The binder covers a patch of β-strands and adjoining loops on a thioesterase domain-containing protein from Desulfocurvibacter africanus. The patch mixes nonpolar side chains (methionine, valine, leucine and isoleucine) with a serine, an aspartate and several arginines. All structures here are computed, and every verdict on binding is a prediction drawn from them, not a measurement.

Target sequence: MIDAYLSAVRQESQTVNRLFGYMGIRVVEITPAHAVLALPFREEFLQGAGSLAGGIQAALMDEAMAHAVLAGLEPDRQTVTMDLHMRYLRPAGRSSLRAEARIVRRGGRVVVVEGEIQNDAGEAVSLATASFLIIRPESRQPKG

Starting binder, a 76-residue helical miniprotein: SEEERARALYRRMAEALESGEAEEVDVSDEEAMILWRFAVRRFGDPAESVEEALASDDVDDELKLLARVINYFFFN

In silico complex, binder last:
């Protein structure tokens, strides 16, 4: 159930989301309208030119968006990402990241979300929009 | 083909919408994904474009039909 999952995933010692454990993602806030995730810096996130890889930013952003979506669903629903559009504004450098996701529109089957990732200086390093599909209980497990 | 399935889907859904029977239509997750992929190919970004398409006089009738279906069944 979504409520049990969201309660567990907020814990620093959580094991319900292996991707969070693997990447070191920490939950700052999850609400039905908004979610904030933090990603402490690790050398493993650097691409060949020495800046935080765009794929790492996309993964962080998708998780922040998905959790805002989940927080607003009926407990027996699930969600999957249908599209994610990233715009990379500046190199993230060797910074920790903060991803903020906001629900733009919550429809009957599709949730539209936008988001922003900020570096340690509070500067926007990337922006995003995405669409998420709401799935019924007999479907595959959602992301997250 | 997936395109043929998508066209059959939104035409059936449009018929239901026009006849007042839209609330009785059950759209499976697979059908929703097929239709969404088709809509992305036609609109680029359905979330941004569907309202504009509905408001425009300059949009082809078939595209307006698709926009009406997406708006009702996905965003309503």
């Amino acid at each position: 159930m979504i409520d049990a999952y969201l309660s567990a995933v907020r814990q620093e010692s959580q094991t319900v989301n292996r991707l969070f454990g693997y990447m070191g993602i920490r939950v700052v806030e999850i609400t039905p309208a908004h979610a904030v995730l933090a990603l402490p810096f690790r050398e493993e996130f650097l691409q060949g030119a020495g800046s935080l890889a765009g794929g790492i930013q996309a993964a962080l952003m998708d998780e922040a968006m998905a959790h805002a979506v989940l927080a607003g669903l009926e407990p027996d629903r699930q969600t999957v990402t249908m599209d994610l559009h990233m715009r990379y504004l500046r190199p993230a450098g060797r910074s920790s990241l903060r991803a903020e996701a906001r629900i733009v529109r919550r429809g009957g089957r599709v949730v539209v979300v936008e988001g922003e990732i900020q570096n340690d200086a509070g500067e926007a390093v990337s922006l995003a929009t995405a669409s998420f599909l709401i799935i019924r209980p007999e479907s595959r497990q959602p992301k997250g | 083909s997936e395109e043929e399935r998508a066209r059959a889907l939104y035409r059936r859904m449009a018929e239901a919408l026009e006849s007042g029977e839209a609330e009785e239509v059950d759209v499976s997750d697979e059908e929703a994904m097929i239709l969404w992929r088709f809509a992305v190919r036609r609109f680029g970004d359905p979330a941004e474009s569907v309202e504009e398409a509905l408001a425009s006089d300059d949009v082809d009738d078939e595209l307006k039909l698709l926009a009406r279906v997406i708006n009702y069944f996905f965003f309503n």

Residues numbered up to 76 below belong to the binder, and all higher numbers belong to the target. At the start, the binder's helix 2 lays A32 and M33 against L133 and W36 against M82, V110 and S131, while D29 forms a salt bridge with R109. On helix 4, F74 makes backbone hydrogen bonds with G108, R109 and V110, and F75 rests on R105, V110 and V112. Each variant is compared with the reference, the best design so far, beginning with this one.

What does V27→L/S49→A do, in the loop before helix 2 and in helix 3?

Prediction: The variant is predicted to bind much more tightly and becomes the reference. Leucine keeps valine's backbone hydrogen bond to the target's R109, and position 49 has no steady target contact either way. Elsewhere, F74 gains packing against L133. The binder may seat itself better, but the contacts do not explain so large a gain or show which substitution is responsible.

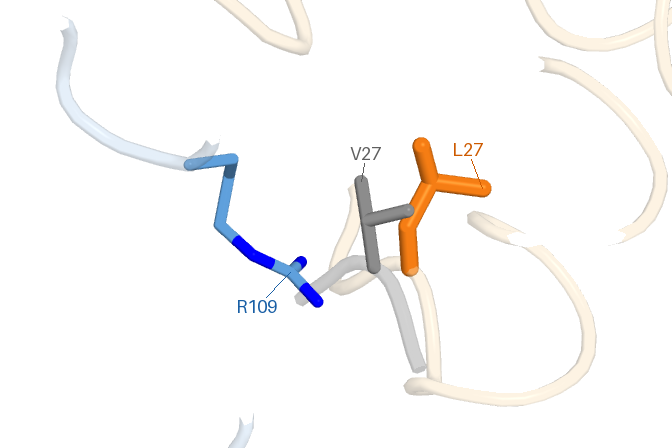
V27→L beside target R109, with the old side chain in gray, the new one in orange and the target in blue. Here and below, any dashes link polar atoms that lie close in one sampled model; some don't hold up in repeat predictions, and the text doesn't count them.

How does D29→Y/E51→L fare, replacing acids in helices 2 and 3?

Prediction: It is a far poorer predicted binder, with no reliable placement on the target. In the reference, D29 pairs with R109, lies against I135 and hydrogen bonds to the backbone of R136, whereas E51 only grazes R105. Losing D29 seems the likelier cause, though this pair cannot establish that.

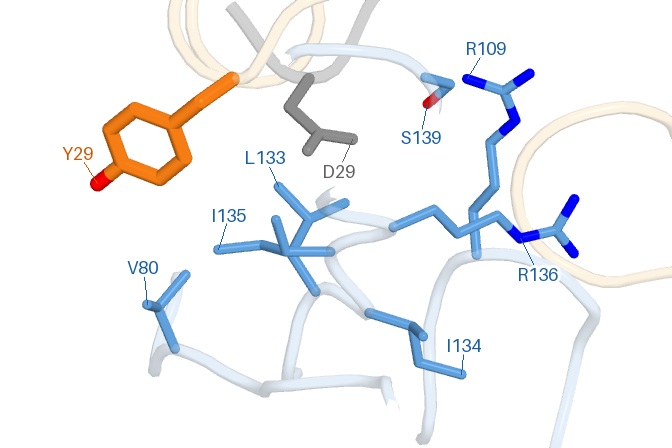
D29→Y among target residues including R109, I135 and R136.

What follows from G44→A, in the loop between helices 2 and 3?

Prediction: The predicted effect is negative. Glycine hardly meets the target's H85; alanine makes a backbone hydrogen bond to it, but neighboring D45 stops packing there. Glycine allows backbone angles that alanine resists, so the loop may be pushed into a less suitable shape.

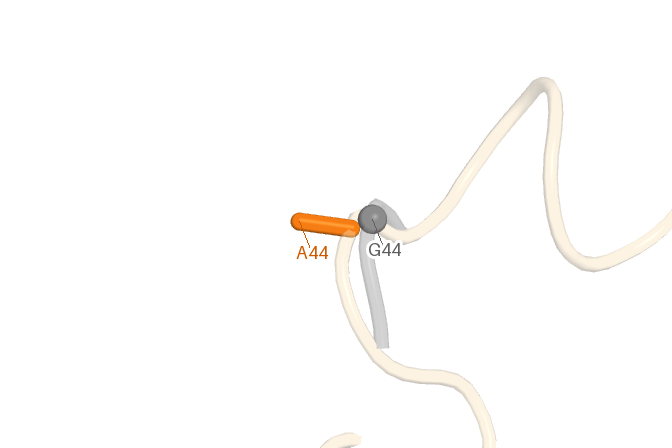
G44→A, with no target residue near enough to be drawn.

Does it matter if D29→E lengthens the acid in helix 2 by one carbon?

Prediction: This variant is predicted to bind more weakly. Glutamate still touches I135 but loses the salt bridge to R109 and the hydrogen bond to R136, and F74 no longer packs against R109. Since the charge is unchanged, the site appears to depend on aspartate's shorter reach.

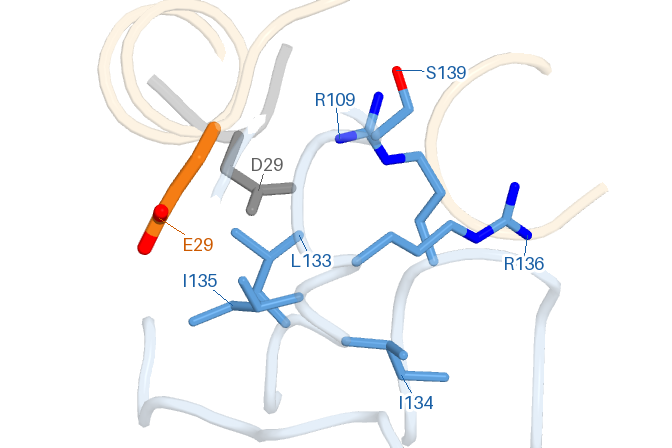
D29→E near target R109, I135 and R136.

What happens with A32→Y/F74→W, which enlarges side chains on helices 2 and 4?

Prediction: The pair is predicted to be very harmful, leaving the bound arrangement uncertain. Both original residues lie against the target's L133, and F74 also packs and pairs its backbone with R109 and V110. Larger rings may crowd this shared space, although the blame cannot be divided here.

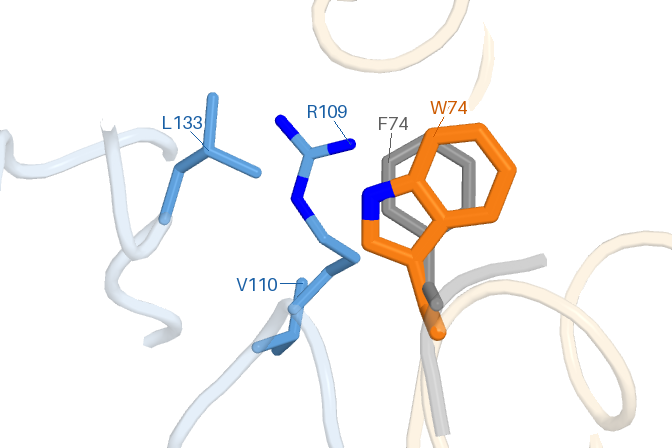
F74→W with target R109, V110 and L133, the variant laid onto the earlier design's pose.

Where does M13→I/F75→N, in helices 1 and 4, leave the design?

Prediction: It is predicted to bind far worse, and no dependable complex emerges. M13 has no steady contact with the target, while F75 covers V110, V112 and R105. A small polar amide is probably a poor substitute for that ring, though an effect of I13 on the fold remains possible.

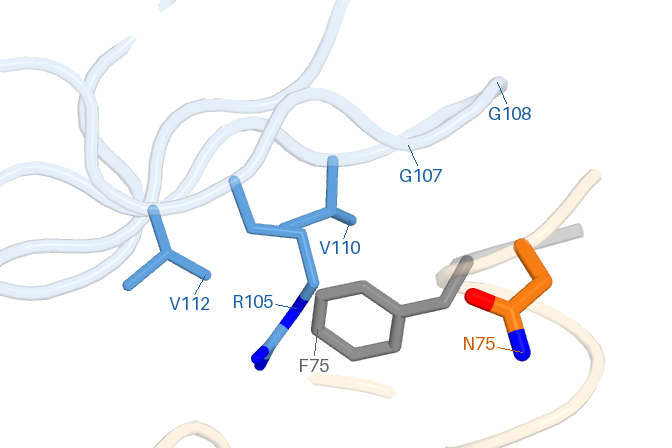
F75→N facing target R105, V110 and V112.

And M33→D/N71→G, in helices 2 and 4?

Prediction: The predicted effect is strongly negative, and the binder cannot be placed with confidence. M33 rests on the target's M82 and L133 in the reference, and N71 brushes R105. Aspartate brings a charge to a nonpolar patch, while glycine tends to loosen a helix; either could account for the result.

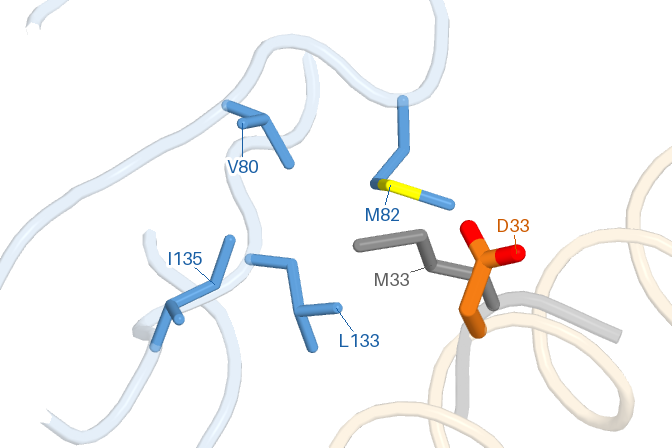
M33→D with target V80, M82, L133 and I135.

What comes of L27→E, which puts an acid in the loop beside the target's R109?

Prediction: The result is a poorer predicted binder. E27 keeps the backbone hydrogen bond to R109 and adds a salt bridge and packing there, plus a backbone bond to R136. Its neighbors gain contacts with R136 and P142. However, A32 leaves L133 and M33 leaves M82, suggesting that the gains around the loop come at the expense of more valuable nonpolar packing.

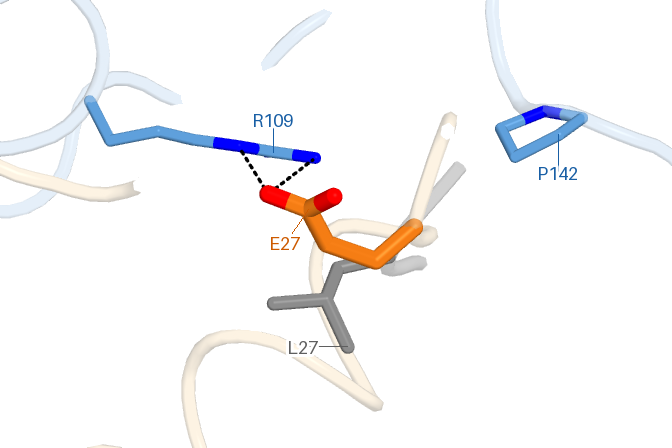
L27→E beside target R109 and P142.

How does helix 4 take F75→Y, the addition of a single hydroxyl?

Prediction: The variant is predicted to bind much more weakly. Tyrosine meets R105, V110 and V112 just as phenylalanine does, so the contacts do not explain the loss. One possibility is that this site has neither room nor a good partner for the hydroxyl.

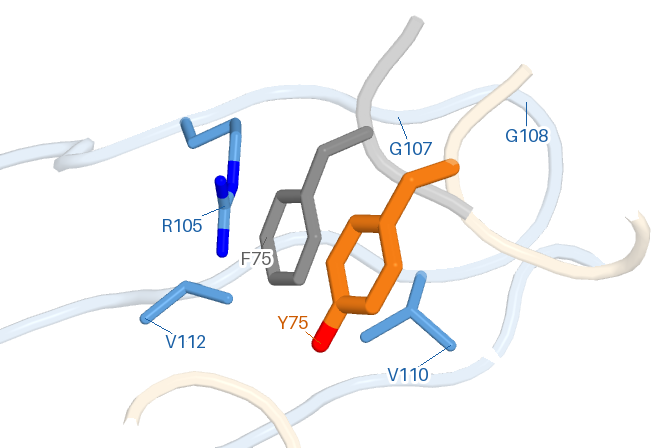
F75→Y against target R105, V110 and V112.

What if D29→I places a branched, nonpolar side chain in helix 2?

Prediction: The substitution is predicted to be harmful. Isoleucine lies against L133, I135 and Q141, but cannot make aspartate's polar links to R109 and R136. A47 gains a backbone hydrogen bond to R105, while M33 loses L133 and D45 loses H85. The new packing apparently fails to repay what is given up.

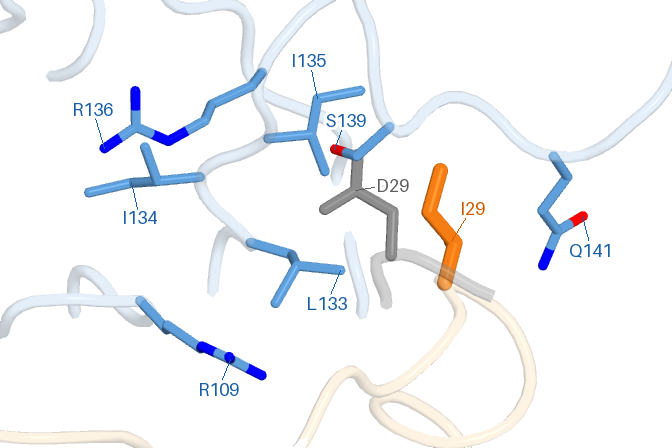
D29→I near target R109, L133, I135 and Q141.

What does D29→Y do on its own?

Prediction: It is predicted to bind far worse, again without a trustworthy pose. Tyrosine is therefore enough to cause a large loss without E51→L. Like glutamate and isoleucine, it presumably cannot reproduce aspartate's hold on R109 and R136, and its bulky ring may be harder still to accommodate.

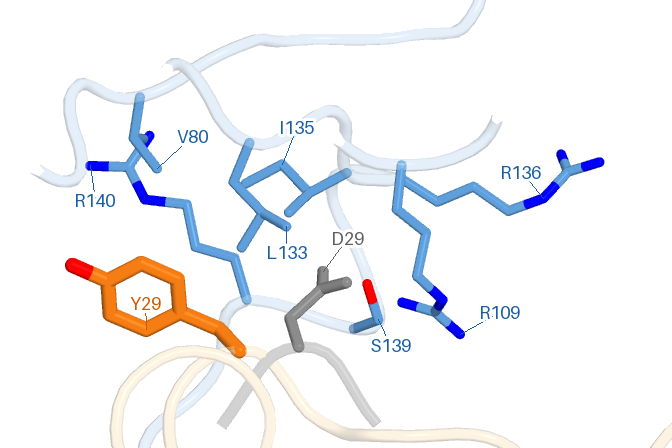
D29→Y with target residues including R109, L133, I135 and R136.

How does V40→Q, farther along helix 2, affect the interface?

Prediction: The predicted effect is positive, and Q40 is carried into the new reference. Valine scarcely reaches the target's D83, whereas the longer glutamine hydrogen bonds to it. An amide is a natural donor for a carboxylate, and this bond plausibly outweighs the packing that D45 loses on H85.

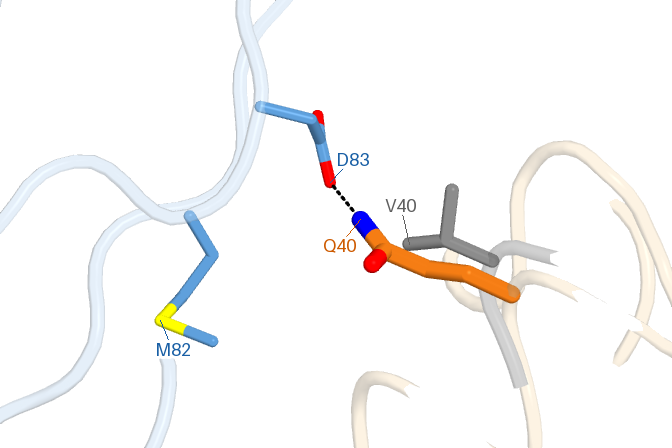
V40→Q beside target M82 and D83.

What is the effect of E15→D/F75→N, in helices 1 and 4?

Prediction: This is a much poorer predicted binder. Neither acid at position 15 holds a steady target contact. Asparagine only skims R105, G107, G108 and V110, where phenylalanine packs against R105, V110 and V112. Both variants carrying N75 fare badly, which points toward the lost ring without isolating it.

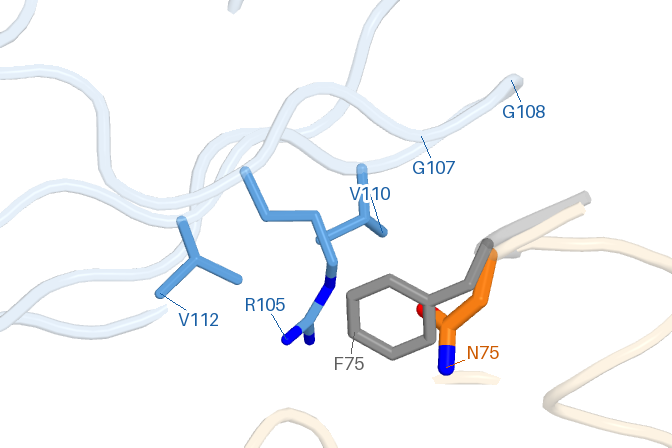
F75→N near target R105, G107, G108, V110 and V112.

What about D45→L/F73→Y, in the loop after helix 2 and in helix 4?

Prediction: The pair is predicted to bind worse. Leucine removes a negative charge near the target's D83 and packs against H85, while either ring at 73 only brushes R109. F75 gains a backbone hydrogen bond to R105, but M33 loses M82, and F74 loses its backbone bond with G108 and its packing on R109. Those losses may outweigh any relief from repulsion.

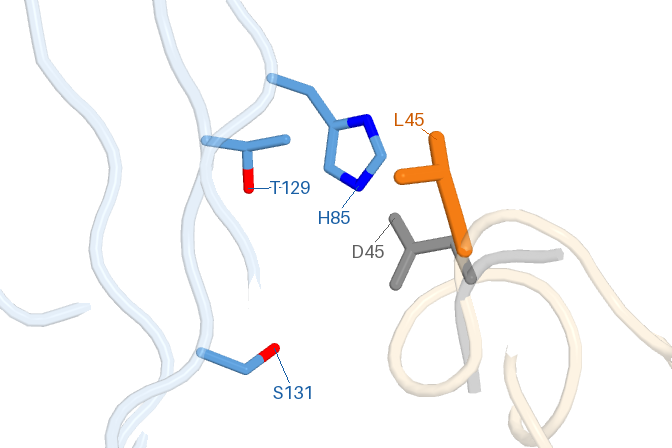
D45→L with target H85, T129 and S131.

How does A32→Y behave as a single substitution in helix 2?

Prediction: Its predicted effect is negative. Tyrosine retains alanine's contact with L133 and reaches R109, but L27 loses its backbone hydrogen bond to that arginine and F74 its packing there. The ring seems to compete for R109. The loss is milder than with A32→Y/F74→W, hinting that tryptophan adds harm, although the references differ.

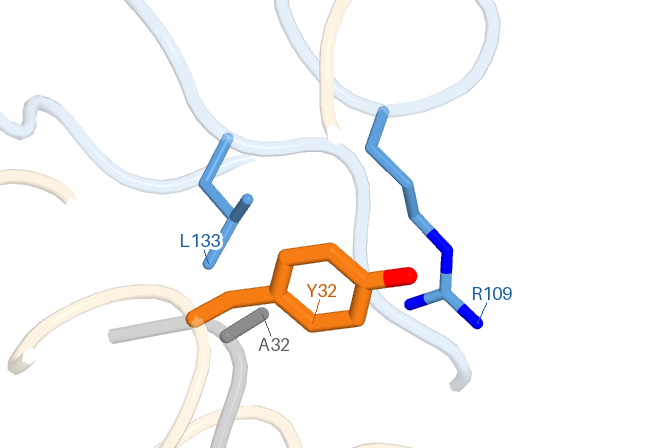
A32→Y beside target R109 and L133.

What happens when F75→D sets an acid near the target's R105?

Prediction: The substitution is predicted to be very harmful. No salt bridge appears: aspartate merely grazes G108 and gives up the packing on R105, V110 and V112. F74 also loses L133, and N76 its backbone bond with G108. Here the arginine seems to serve mainly as a surface for a ring to lie on.

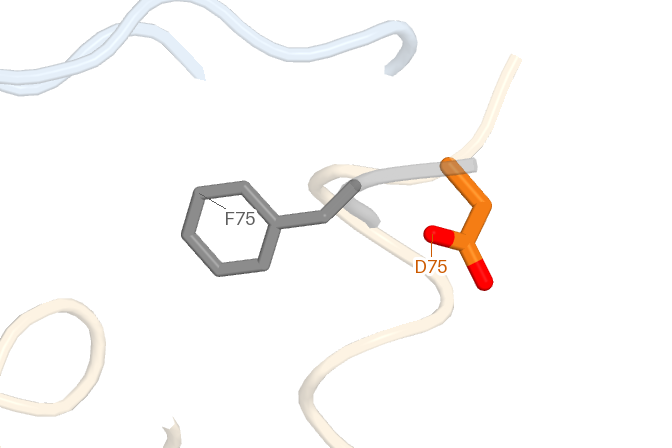
F75→D, with the old binder laid onto the new pose and no target residue close enough to be drawn.

How does D26→Y/F75→G turn out, in the loop before helix 2 and in helix 4?

Prediction: The variant is predicted to bind far more weakly, and its position on the target is unresolved. It removes both the acid that pairs with R136 and the ring that covers R105, V110 and V112. Either loss could matter, and the result agrees with the other replacements of F75.

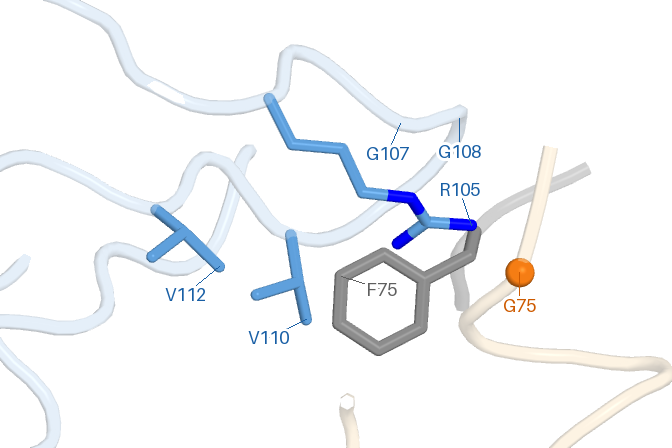
F75→G with target residues including R105, V110 and V112.

What does E3→D/F74→L bring, in helices 1 and 4?

Prediction: This is a better predicted binder, and it becomes the reference. Position 3 has no steady target contact before or after. Leucine keeps the backbone bonds with R109 and V110, though not G108, and packs only on V110. A32 and M33 lose L133 and A47 loses V112, but W36 gains V112, and both W36 and Q40 hydrogen bond to S131. The smaller side chain may let helix 2 settle differently, though a contribution from D3 cannot be excluded.

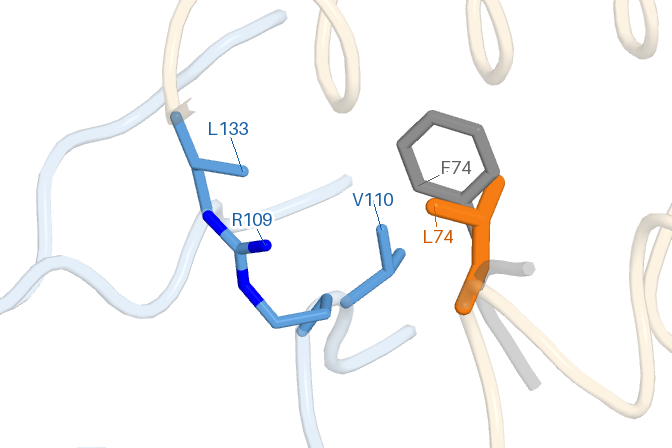
F74→L against target R109, V110 and L133.

What results from N71→H/L74→F, both in helix 4?

Prediction: The variant is predicted to bind worse. N71 hydrogen bonds to R105 in the reference, whereas histidine hardly touches it. Phenylalanine recovers its earlier contacts, as do D29 with R136 and A32 and M33 with L133, but W36 leaves V112 and the hydrogen bonds to S131 disappear. This reversal suggests that position 74 governs the exchange of contacts, though the lost bond to R105 may share the blame.

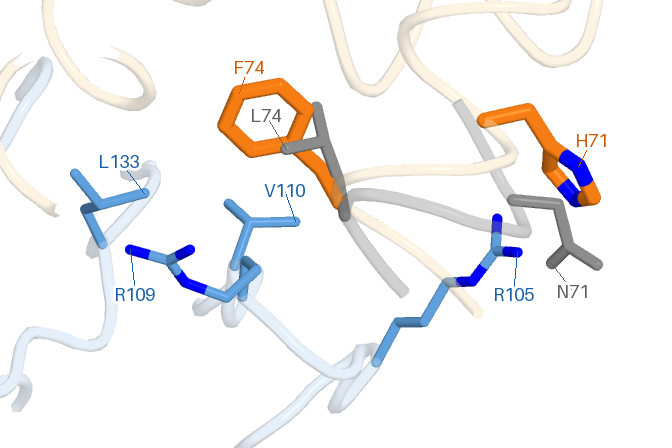
L74→F and N71→H with target R105, R109, V110 and L133.

The best design overall carries E3→D/V27→L/V40→Q/S49→A/F74→L. Its interface is modelled with confidence, and it is predicted to bind far better than the starting design.

Final sequence: SEDERARALYRRMAEALESGEAEEVDLSDEEAMILWRFAQRRFGDPAEAVEEALASDDVDDELKLLARVINYFLFN

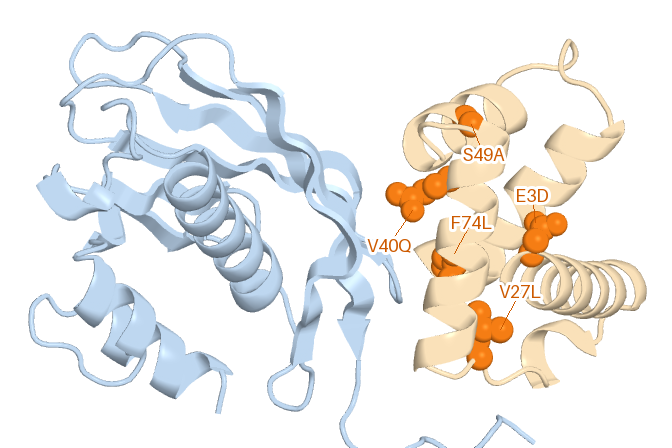
The whole final complex, with the target in pale blue, the binder in pale orange and side chains that differ from the start as orange spheres.

The predictions favor a nonpolar center bordered by precisely placed polar groups. F75 covers the target's R105 and V110, and every variant replacing it fares much worse, even with tyrosine. W36 spans M82, V110, V112 and S131, with M33 beside it on M82, although no alternative to the tryptophan is tested. Position 74 pairs its backbone with R109 and V110, and position 27 offers its backbone to R109. Leucine is favored at both, with the caveat that each arrives alongside another substitution.

Around that center, the predictions favor a short acid at 29 for R109, glutamine at 40 for D83 and S131, and, less certainly, asparagine at 71 for R105. They argue against a bulky ring at 29 or 32, an acid at 27, alanine in place of G44, and polar or tiny side chains at 75. Added contacts that displace the existing hold on R109 are best avoided.